# A nanobody against small ribosomal subunit protein uS4c

The surface this nanobody covers lies toward the C-terminal end of the target, small ribosomal subunit protein uS4c. It combines short helices, strands and loops, with aromatic side chains set among polar ones.

Target sequence: MSRYRGPRFKKIRRLGALPGLTNKRPRAGSDLRNQSRSGKKSQYRIRLEEKQKLRFHYGLTERQLLKYVRIAGKAKGSTGQVLLQLLEMRLDNILFRLGMATTIPGARQLVNHRHILVNGRIVDIPSYRCKPRDIITARDEQNSRALIQNSFNSPSQDEMPKHLTLQPFQYKGLVNQIIDSKWVGLKINELLVVEYYSRQT

Starting nanobody: QVQLQESGGGLVQPGGSLRLSCIASGRIPSVLVMGWFRQVPGKERTFVSGIMVKRGRKYYVNSVKGRFTISRDRAKNTVYLQMNSLKPEDTAVYYCAADFSSFNPTYWGQGTQVTVSS

The two are predicted to dock like this:
């Protein structure tokens, strides 16, 4: 189950839209008071707020996010881009991006309750790292299929990102490749997140 | 029982176009999804395109996006695949597929050959 348990709407109001956390939207123009105060934000607060957007969108604890930052820092290439790839390739996020769940917490529930197969085997770990050629399906069981079907009957706001394919027959999801950072669905400046953690070794 | 009948296959030159049709007939429960798979001899049947019949949302495998267009006629229980800019790699037997309200099983047509060759 998700480690974050605080109010979702309070986070939206302070940080802007968080599509992985909730499908509800802030009111248009609701940030006028925030705009009048923004001229005094410190660089630390700017970085903190960007890090919090990332954490709450993906439903991570601070400890989990720090772990991903450390992994990304040891990998070749841009730490920020690797960080986003690690988060986007989580099974719970992949289910959300495929449309098999309407939120990341909803996707996490599907996984924890053993509704999801990866390559024909049950995976009940929401942080499972999906890889190219992975095939994601529902269990061959009426309740599992009905939950997935209900998600697809909900309005979708997002196009399918290019690293994923959904064949709607039996709601089979295909991971084509590792995500390109420009296909990330959250508007985020990953450099600020890396800078927030730059005191880490 | 439900029957799926494909038509519109044939031989075409590279860069050409074909339009496939698939009609569902018989005792038809609520249709959820219709669409197309294709199969090259010796290989597994692979997804090409599908449409959620009620809401009309369309899905494509990446290799055909921008070239193929799926559409439906709900009154006739018919789905179409307009295939433009055809390549030799598109050569295959194309099968119509349908999922009905039960989701078990996926129903298949007999297949129609599409050959793209000069």
């Amino acid at each position: 189950m998700s480690r974050y348990r605080g109010p979702r709407f309070k986070k939206i109001r302070r940080l802007g839209a968080l599509p992985g956390l909730t499908n509800k939207r802030p009111r248009a123009g609701s940030d006028l008071r925030n705009q009048s105060r923004s001229g005094k934000k410190s660089q630390y607060r700017i970085r903190l707020e960007e890090k919090q957007k990332l954490r709450f969108h993906y439903g991570l604890t601070e400890r989990q996010l720090l772990k991903y930052v450390r992994i990304a820092g040891k990998a070749k290439g841009s730490t920020g881009q690797v960080l986003l790839q690690l988060l986007e390739m989580r099974l719970d996020n992949i289910l959300f991006r495929l449309g098999m769940a309407t939120t990341i917490p909803g996707a996490r529930q599907l996984v924890n309750h053993r509704h999801i197969l990866v390559n024909g085997r049950i995976v009940d770990i929401p942080s499972y790292r999906c890889k190219p050629r992975d095939i994601i399906t529902a269990r061959d069981e009426q309740n599992s299929r009905a939950l997935i079907q209900n998600s697809f009957n909900s309005p979708s706001q997002d196009e399918m990102p290019k690293h994923l394919t959904l064949q709607p027959f039996q709601y089979k999801g295909l991971v084509n490749q590792i995500i390109d950072s420009k296909w990330v669905g959250l508007k985020i400046n990953e450099l600020l997140v890396v800078e927030y953690y730059s005191r880490q070794t | 029982q439900v029957q799926l009948q494909e038509s519109g296959g044939g031989l075409v030159q590279p860069g050409g176009s074909l339009r496939l049709s698939c009609i569902a007939s018989g005792r038809i429960p609520s249709v959820l999804v219709m669409g197309w798979f294709r199969q090259v001899p010796g290989k597994e049947r692979t997804f090409v395109s599908g449409i959620m019949v009620k809401r009309g949302r369309k899905y494509y495998v990446n290799s055909v996006k921008g070239r193929f267009t799926i559409s439906r006629d709900r009154a006739k229980n018919t789905v179409y695949l307009q295939m433009n800019s055809l390549k030799p790699e598109d050569t295959a037997v194309y099968y119509c597929a349908a999922d009905f309200s039960s989701f078990n099983p996926t129903y298949w047509g007999q297949g129609t050959q599409v050959t793209v060759s000069s």

Numbering runs sequentially along each chain, without an antibody scheme. All structures and outcomes here are computed predictions, with no experiment behind them.

Initially, the target's Pro168 and Phe169 meet the binder's Val33 in CDR1 and Phe47 in the framework. CDR2 reaches target Phe152 and Asn153, while CDR3 hydrogen-bonds to Gln170. Each trial mutates the binder and is compared with the template, the best design so far.

## Trial 1: Met52→Phe + Thr106→Leu

Predicted binding is sharply reduced. In the template, CDR2's Met52 lies against target Phe152 and Pro168, and CDR3's Thr106 hydrogen-bonds to Gln170. The mutant cannot be placed reliably. A rigid ring may fit worse than flexible methionine, and leucine lacks threonine's hydroxyl, but neither effect is isolated.

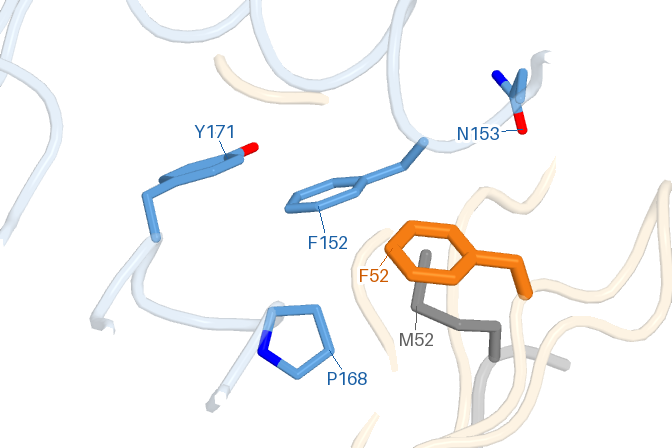
Met52→Phe near target Phe152 and Pro168, with the old side chain gray, the new one orange and target residues blue. Only one of the repeated predictions is pictured each time, with dashes for its possible hydrogen bonds; the text follows the consensus of the predictions, so the two can differ.

## Trial 2: Asp99→Met + Asn104→His

This CDR3 pair is predicted to be advantageous and becomes the template. Asp99 touched target Phe169 and hydrogen-bonded to the Gln170 backbone. Met99 instead nestles among Phe152, Phe169 and Tyr171, aromatic neighbors that plausibly suit a nonpolar chain better than a charge. Position 104 has no lasting contact either way, though its contribution cannot be excluded.

Elsewhere, the binder's Ser102 backbone gains a hydrogen bond to Gln149, and framework Asn62 switches from target Lys162 to Thr165 and Asn176.

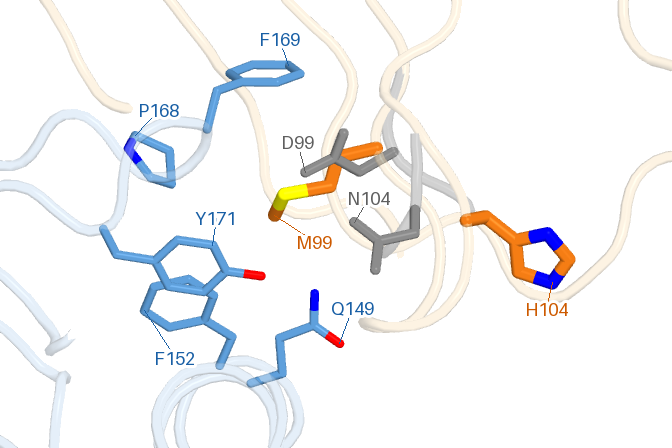
Asp99→Met + Asn104→His near target Phe152, Phe169 and Tyr171, with the old binder overlaid on the new pose.

## Trial 3: Arg57→Gln + Ser102→Thr

The mutant is predicted to bind more weakly. CDR2's position 57 moves its hydrogen bond from the backbone of target Gln157 to that of Asp158, while Thr102 keeps the backbone bond to Gln149. These contacts hardly explain the decline, though losing a positive charge beside an acidic loop may matter.

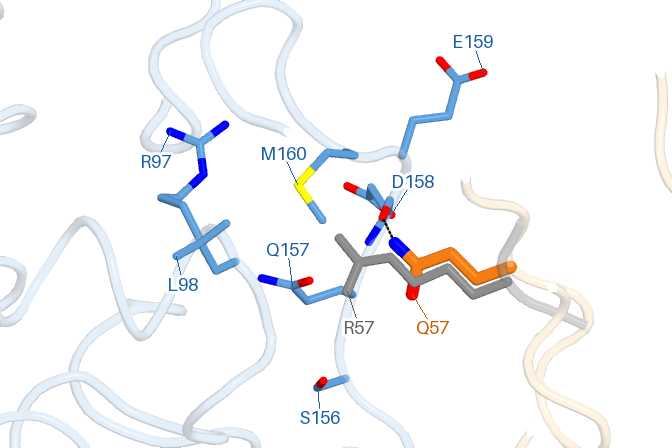
Arg57→Gln beside target Gln157, Asp158 and Glu159.

## Trial 4: Gly35→Thr + Phe103→Pro

These mutations are predicted to be very damaging, and no dependable complex emerges. CDR1's Gly35 only grazed target Phe169, yet there may be no room for a side chain there. Proline removes the ring that met Gln142 and could also distort CDR3.

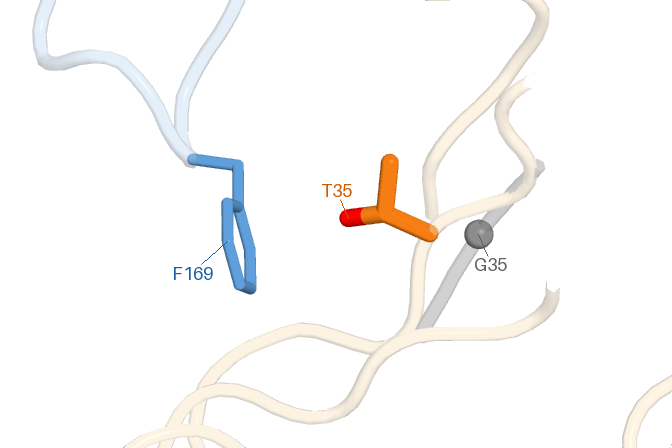
Gly35→Thr beside target Phe169.

## Trial 5: Val33→Leu + Phe100→Leu + Ser102→Gly

Predicted binding is improved, and all three mutations enter the template. Leu33 keeps valine's contacts with target Pro168 and Phe169, perhaps filling the space better. In CDR3, position 100 loses its backbone hydrogen bond to Gln149, while Gly102 retains its own.

The binder's Arg55 also gains a bond to the Asn153 backbone, and Phe103 reaches Arg145. No single mutation can be credited.

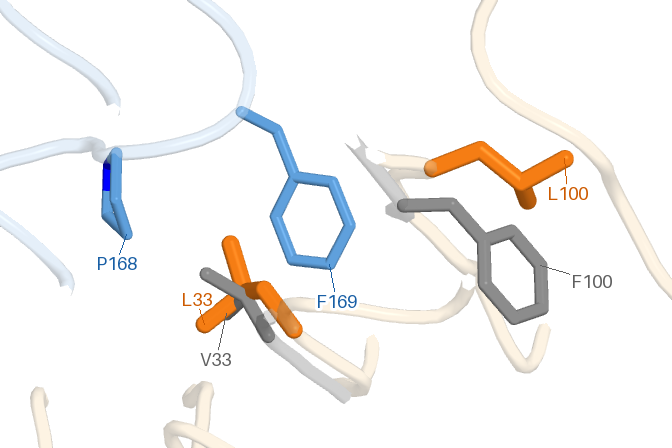
Val33→Leu + Phe100→Leu, with target Pro168 and Phe169.

## Trial 6: Leu32→Asn + Leu33→Tyr + Phe103→Arg

Here predicted binding is greatly reduced, and the binder's placement becomes uncertain. In the template, CDR1's Leu32 rests against target Gln149, Leu33 against Pro168 and Phe169, and Phe103 along Glu141, Gln142 and Arg145. Tyrosine may crowd the space at 33, and arginine at 103 could be repelled by Arg145.

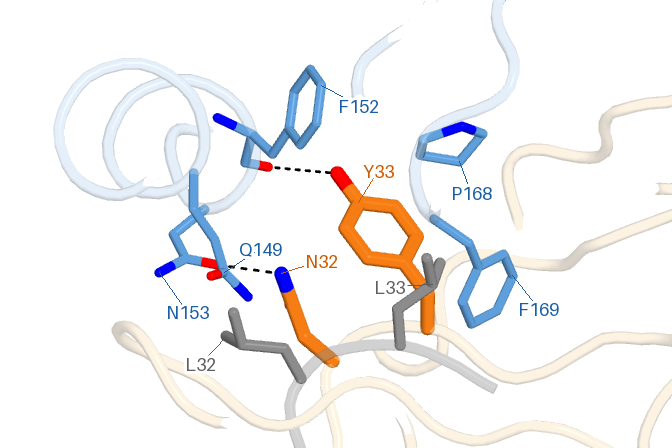
Leu32→Asn + Leu33→Tyr near target Gln149, Pro168 and Phe169.

## Trial 7: Gly35→Trp + Gly102→Asn

Much weaker binding is predicted, with no trustworthy pose. Both glycines sit at the interface, 35 beside target Phe169 and 102 bonded to Gln149. Bulky tryptophan reinforces the suspicion that position 35 lacks room, although asparagine may share the blame.

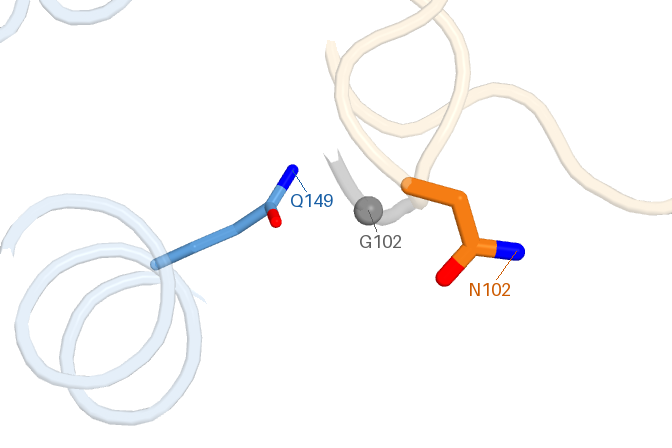
Gly102→Asn beside target Gln149.

## Trial 8: Tyr59→Leu + Leu100→Thr + Thr106→Ser

This combination is predicted to be damaging. CDR2's Leu59 still meets target Met160, Leu166 and Pro168, but offers less surface than tyrosine. Position 100 remains marginal to Gln149. Ser106 loses threonine's contact with Phe169, presumably for want of a methyl group. New bonds from the binder's Arg55 to the Ser151 and Ser154 backbones replace its Asn153 bond without rescuing the design.

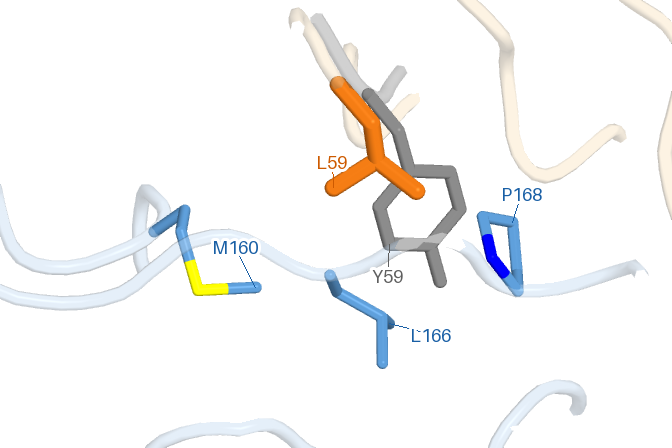
Tyr59→Leu against target Met160, Leu166 and Pro168.

## Trial 9: Arg55→Thr + Phe103→Ser

Predicted binding is essentially unchanged, so the template stays. In CDR2, Thr55 gives up arginine's bond to target Asn153 and only brushes Pro155. Ser103 leaves the helix around Gln142, but the binder's His104 now hydrogen-bonds to Arg145, perhaps compensating.

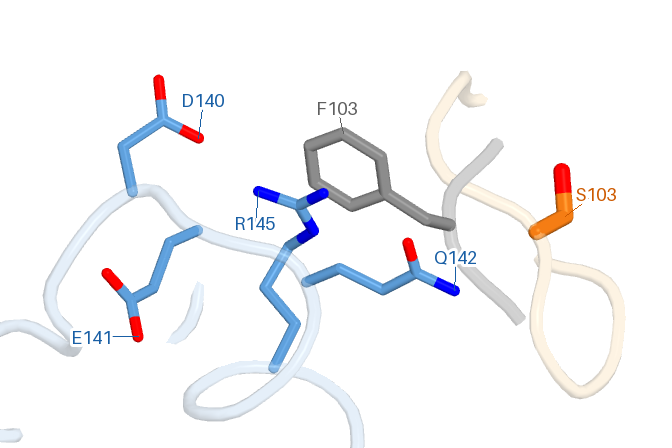
Phe103→Ser near target Glu141, Gln142 and Arg145.

## Trial 10: Leu33→His + Ala97→Lys + Gly102→Arg

The design is predicted to bind far more weakly, and it shifts on the target. His33 trades Pro168 for Phe152 while keeping Phe169. CDR3's Ala97 sat against Phe169, whereas Lys97 bonds to its backbone. Arg102 loses the Gln149 bond and meets Ala146 and Asn150. Larger, polar side chains around Phe169 plausibly displace the binder.

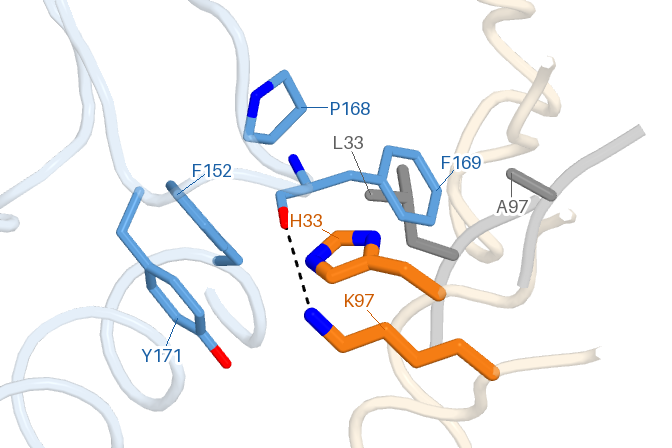
Leu33→His + Ala97→Lys near target Phe152, Pro168 and Phe169.

## Trial 11: Phe103→Ser + Thr106→Ile

Both changes together are predicted to be tolerated, leaving the template in place. Ser103 exchanges the ring's helix contacts for a backbone bond to target Gln149, and His104 again reaches Arg145. Ile106, branched like threonine, preserves the Phe169 contact.

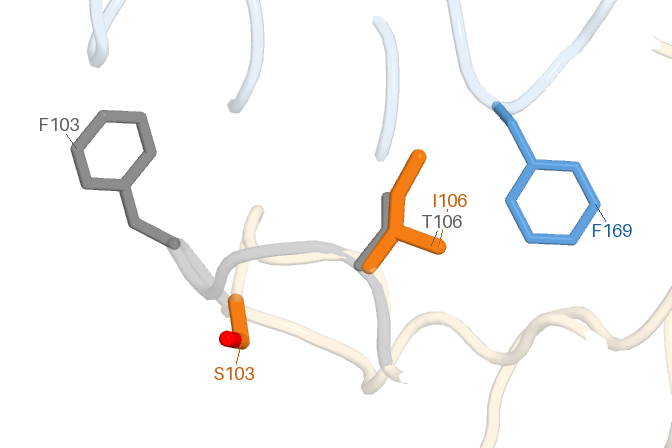
Phe103→Ser + Thr106→Ile with target Phe169, the old binder overlaid on the new pose.

## Trial 12: Leu33→Asp + Phe103→Gln

Predicted binding is severely reduced. Asp33 hydrogen-bonds to target Gln149 but loses Pro168, and places a charge beside Phe169. Gln103 leaves the helix and bonds through its backbone to Tyr171. The binder's Met52 also loses Phe152. Since position 103 has accepted serine, Asp33 is the likelier cause.

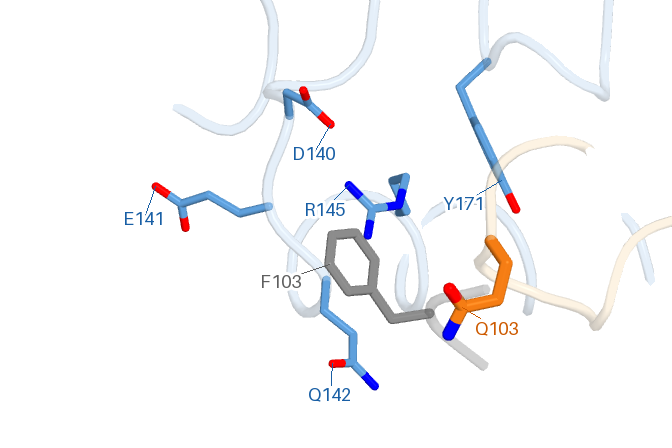
Phe103→Gln near target Gln142, Arg145 and Tyr171.

## Trial 13: Arg57→Asn + Gly102→Phe + Thr106→Val

Weaker binding is predicted for this variant. Arg57 hydrogen-bonded to target Ser156 and the Asp158 backbone, which the shorter asparagine scarcely reaches. Phe102 loses the Gln149 bond, while Val106 holds on to Phe169. The lost hydrogen bonds offer a reasonable explanation.

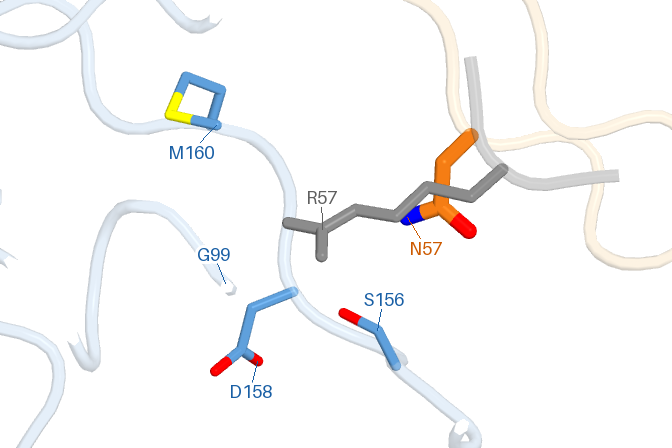
Arg57→Asn beside target Ser156 and Asp158.

## Trial 14: Ser101→Asn + Phe103→Ser

The pair leaves predicted binding about where it was and is not kept. CDR3's Ser101 only skimmed target Gln149, whereas Asn101 hydrogen-bonds to Asn153. However, the binder's Arg55 loses its bond to that residue, so the effects may cancel. Ser103 again swaps helix packing for a backbone bond to Gln149.

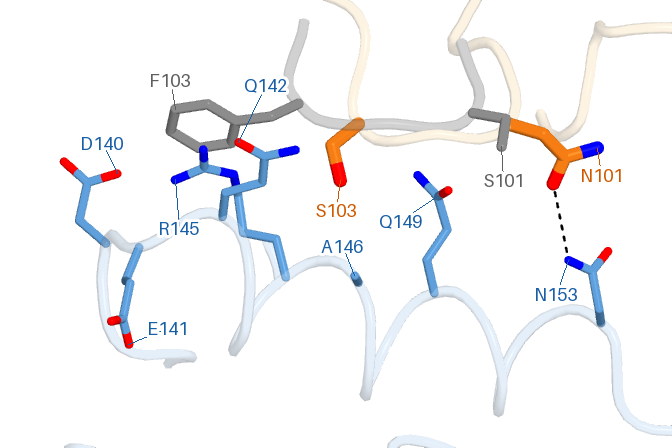
Ser101→Asn + Phe103→Ser near target Arg145, Gln149 and Asn153.

## Trial 15: Leu32→Asp + Phe103→Asn

These mutations are predicted to be tolerated, without displacing the template. Asp32 replaces leucine's packing against target Gln149 with hydrogen bonds to Gln149 and Asn153. Asn103 bonds to Arg145, Tyr171 and Gln149, while Gly102 loses its Gln149 bond. This polar edge seems to accept either packing or hydrogen bonding.

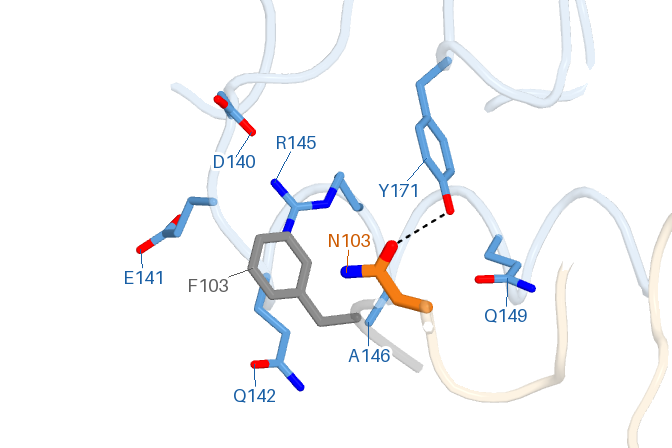
Phe103→Asn near target Arg145, Gln149 and Tyr171.

## Trial 16: Ser101→Asn + Phe103→Asp

Predicted binding is effectively unchanged, and the template stands. Asn101 again bonds to target Asn153. Asp103 keeps contact with Gln142 and forms a salt bridge with Arg145. The cost of stripping water from these charges may offset their attraction.

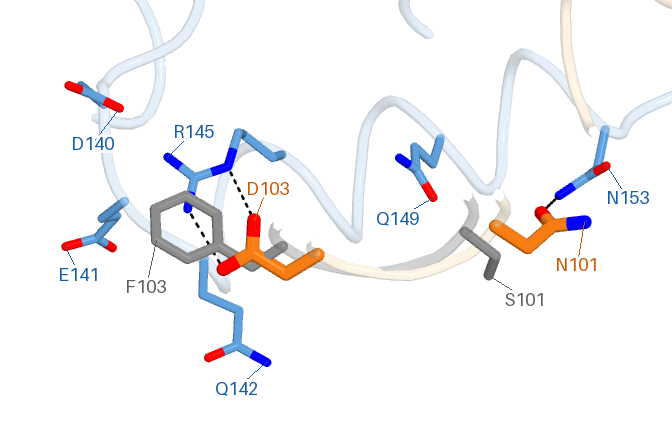
Ser101→Asn + Phe103→Asp near target Gln142, Arg145 and Asn153.

## The resulting design

The best design comes from trial 5 and carries Val33→Leu + Asp99→Met + Phe100→Leu + Ser102→Gly + Asn104→His. It is predicted to bind more tightly than the starting nanobody, with a confidently modelled interface.

Final sequence: QVQLQESGGGLVQPGGSLRLSCIASGRIPSVLLMGWFRQVPGKERTFVSGIMVKRGRKYYVNSVKGRFTISRDRAKNTVYLQMNSLKPEDTAVYYCAAMLSGFHPTYWGQGTQVTVSS

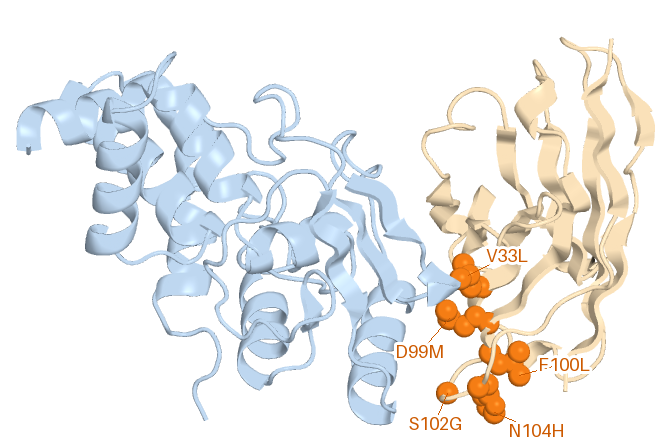
The final complex, with the target pale blue, the binder pale orange and side chains that differ from the start as orange spheres.

## What this target wants

The predictions favor nonpolar packing around target Pro168, Phe169 and Tyr171. On the binder, that means leucine at 33, methionine at 99, small Ala97, and threonine or isoleucine at 106. Framework Phe37 and Phe47, never varied, complete this patch, with Met52 and Tyr59 alongside.

At the polar margins, they favor Arg57 reaching target Ser156 and Asp158, and glycine at 102, its backbone bonded to Gln149. Binder positions 32, 55, 101 and 103 accept some polar replacements, but the extra hydrogen bonds and the salt bridge bring no predicted gain.

The changes to avoid are charged or aromatic residues at 33, lysine at 97, added bulk at 35 or 102, and a shorter side chain at 57. Each was tried alongside other mutations, so these cautions remain inferences.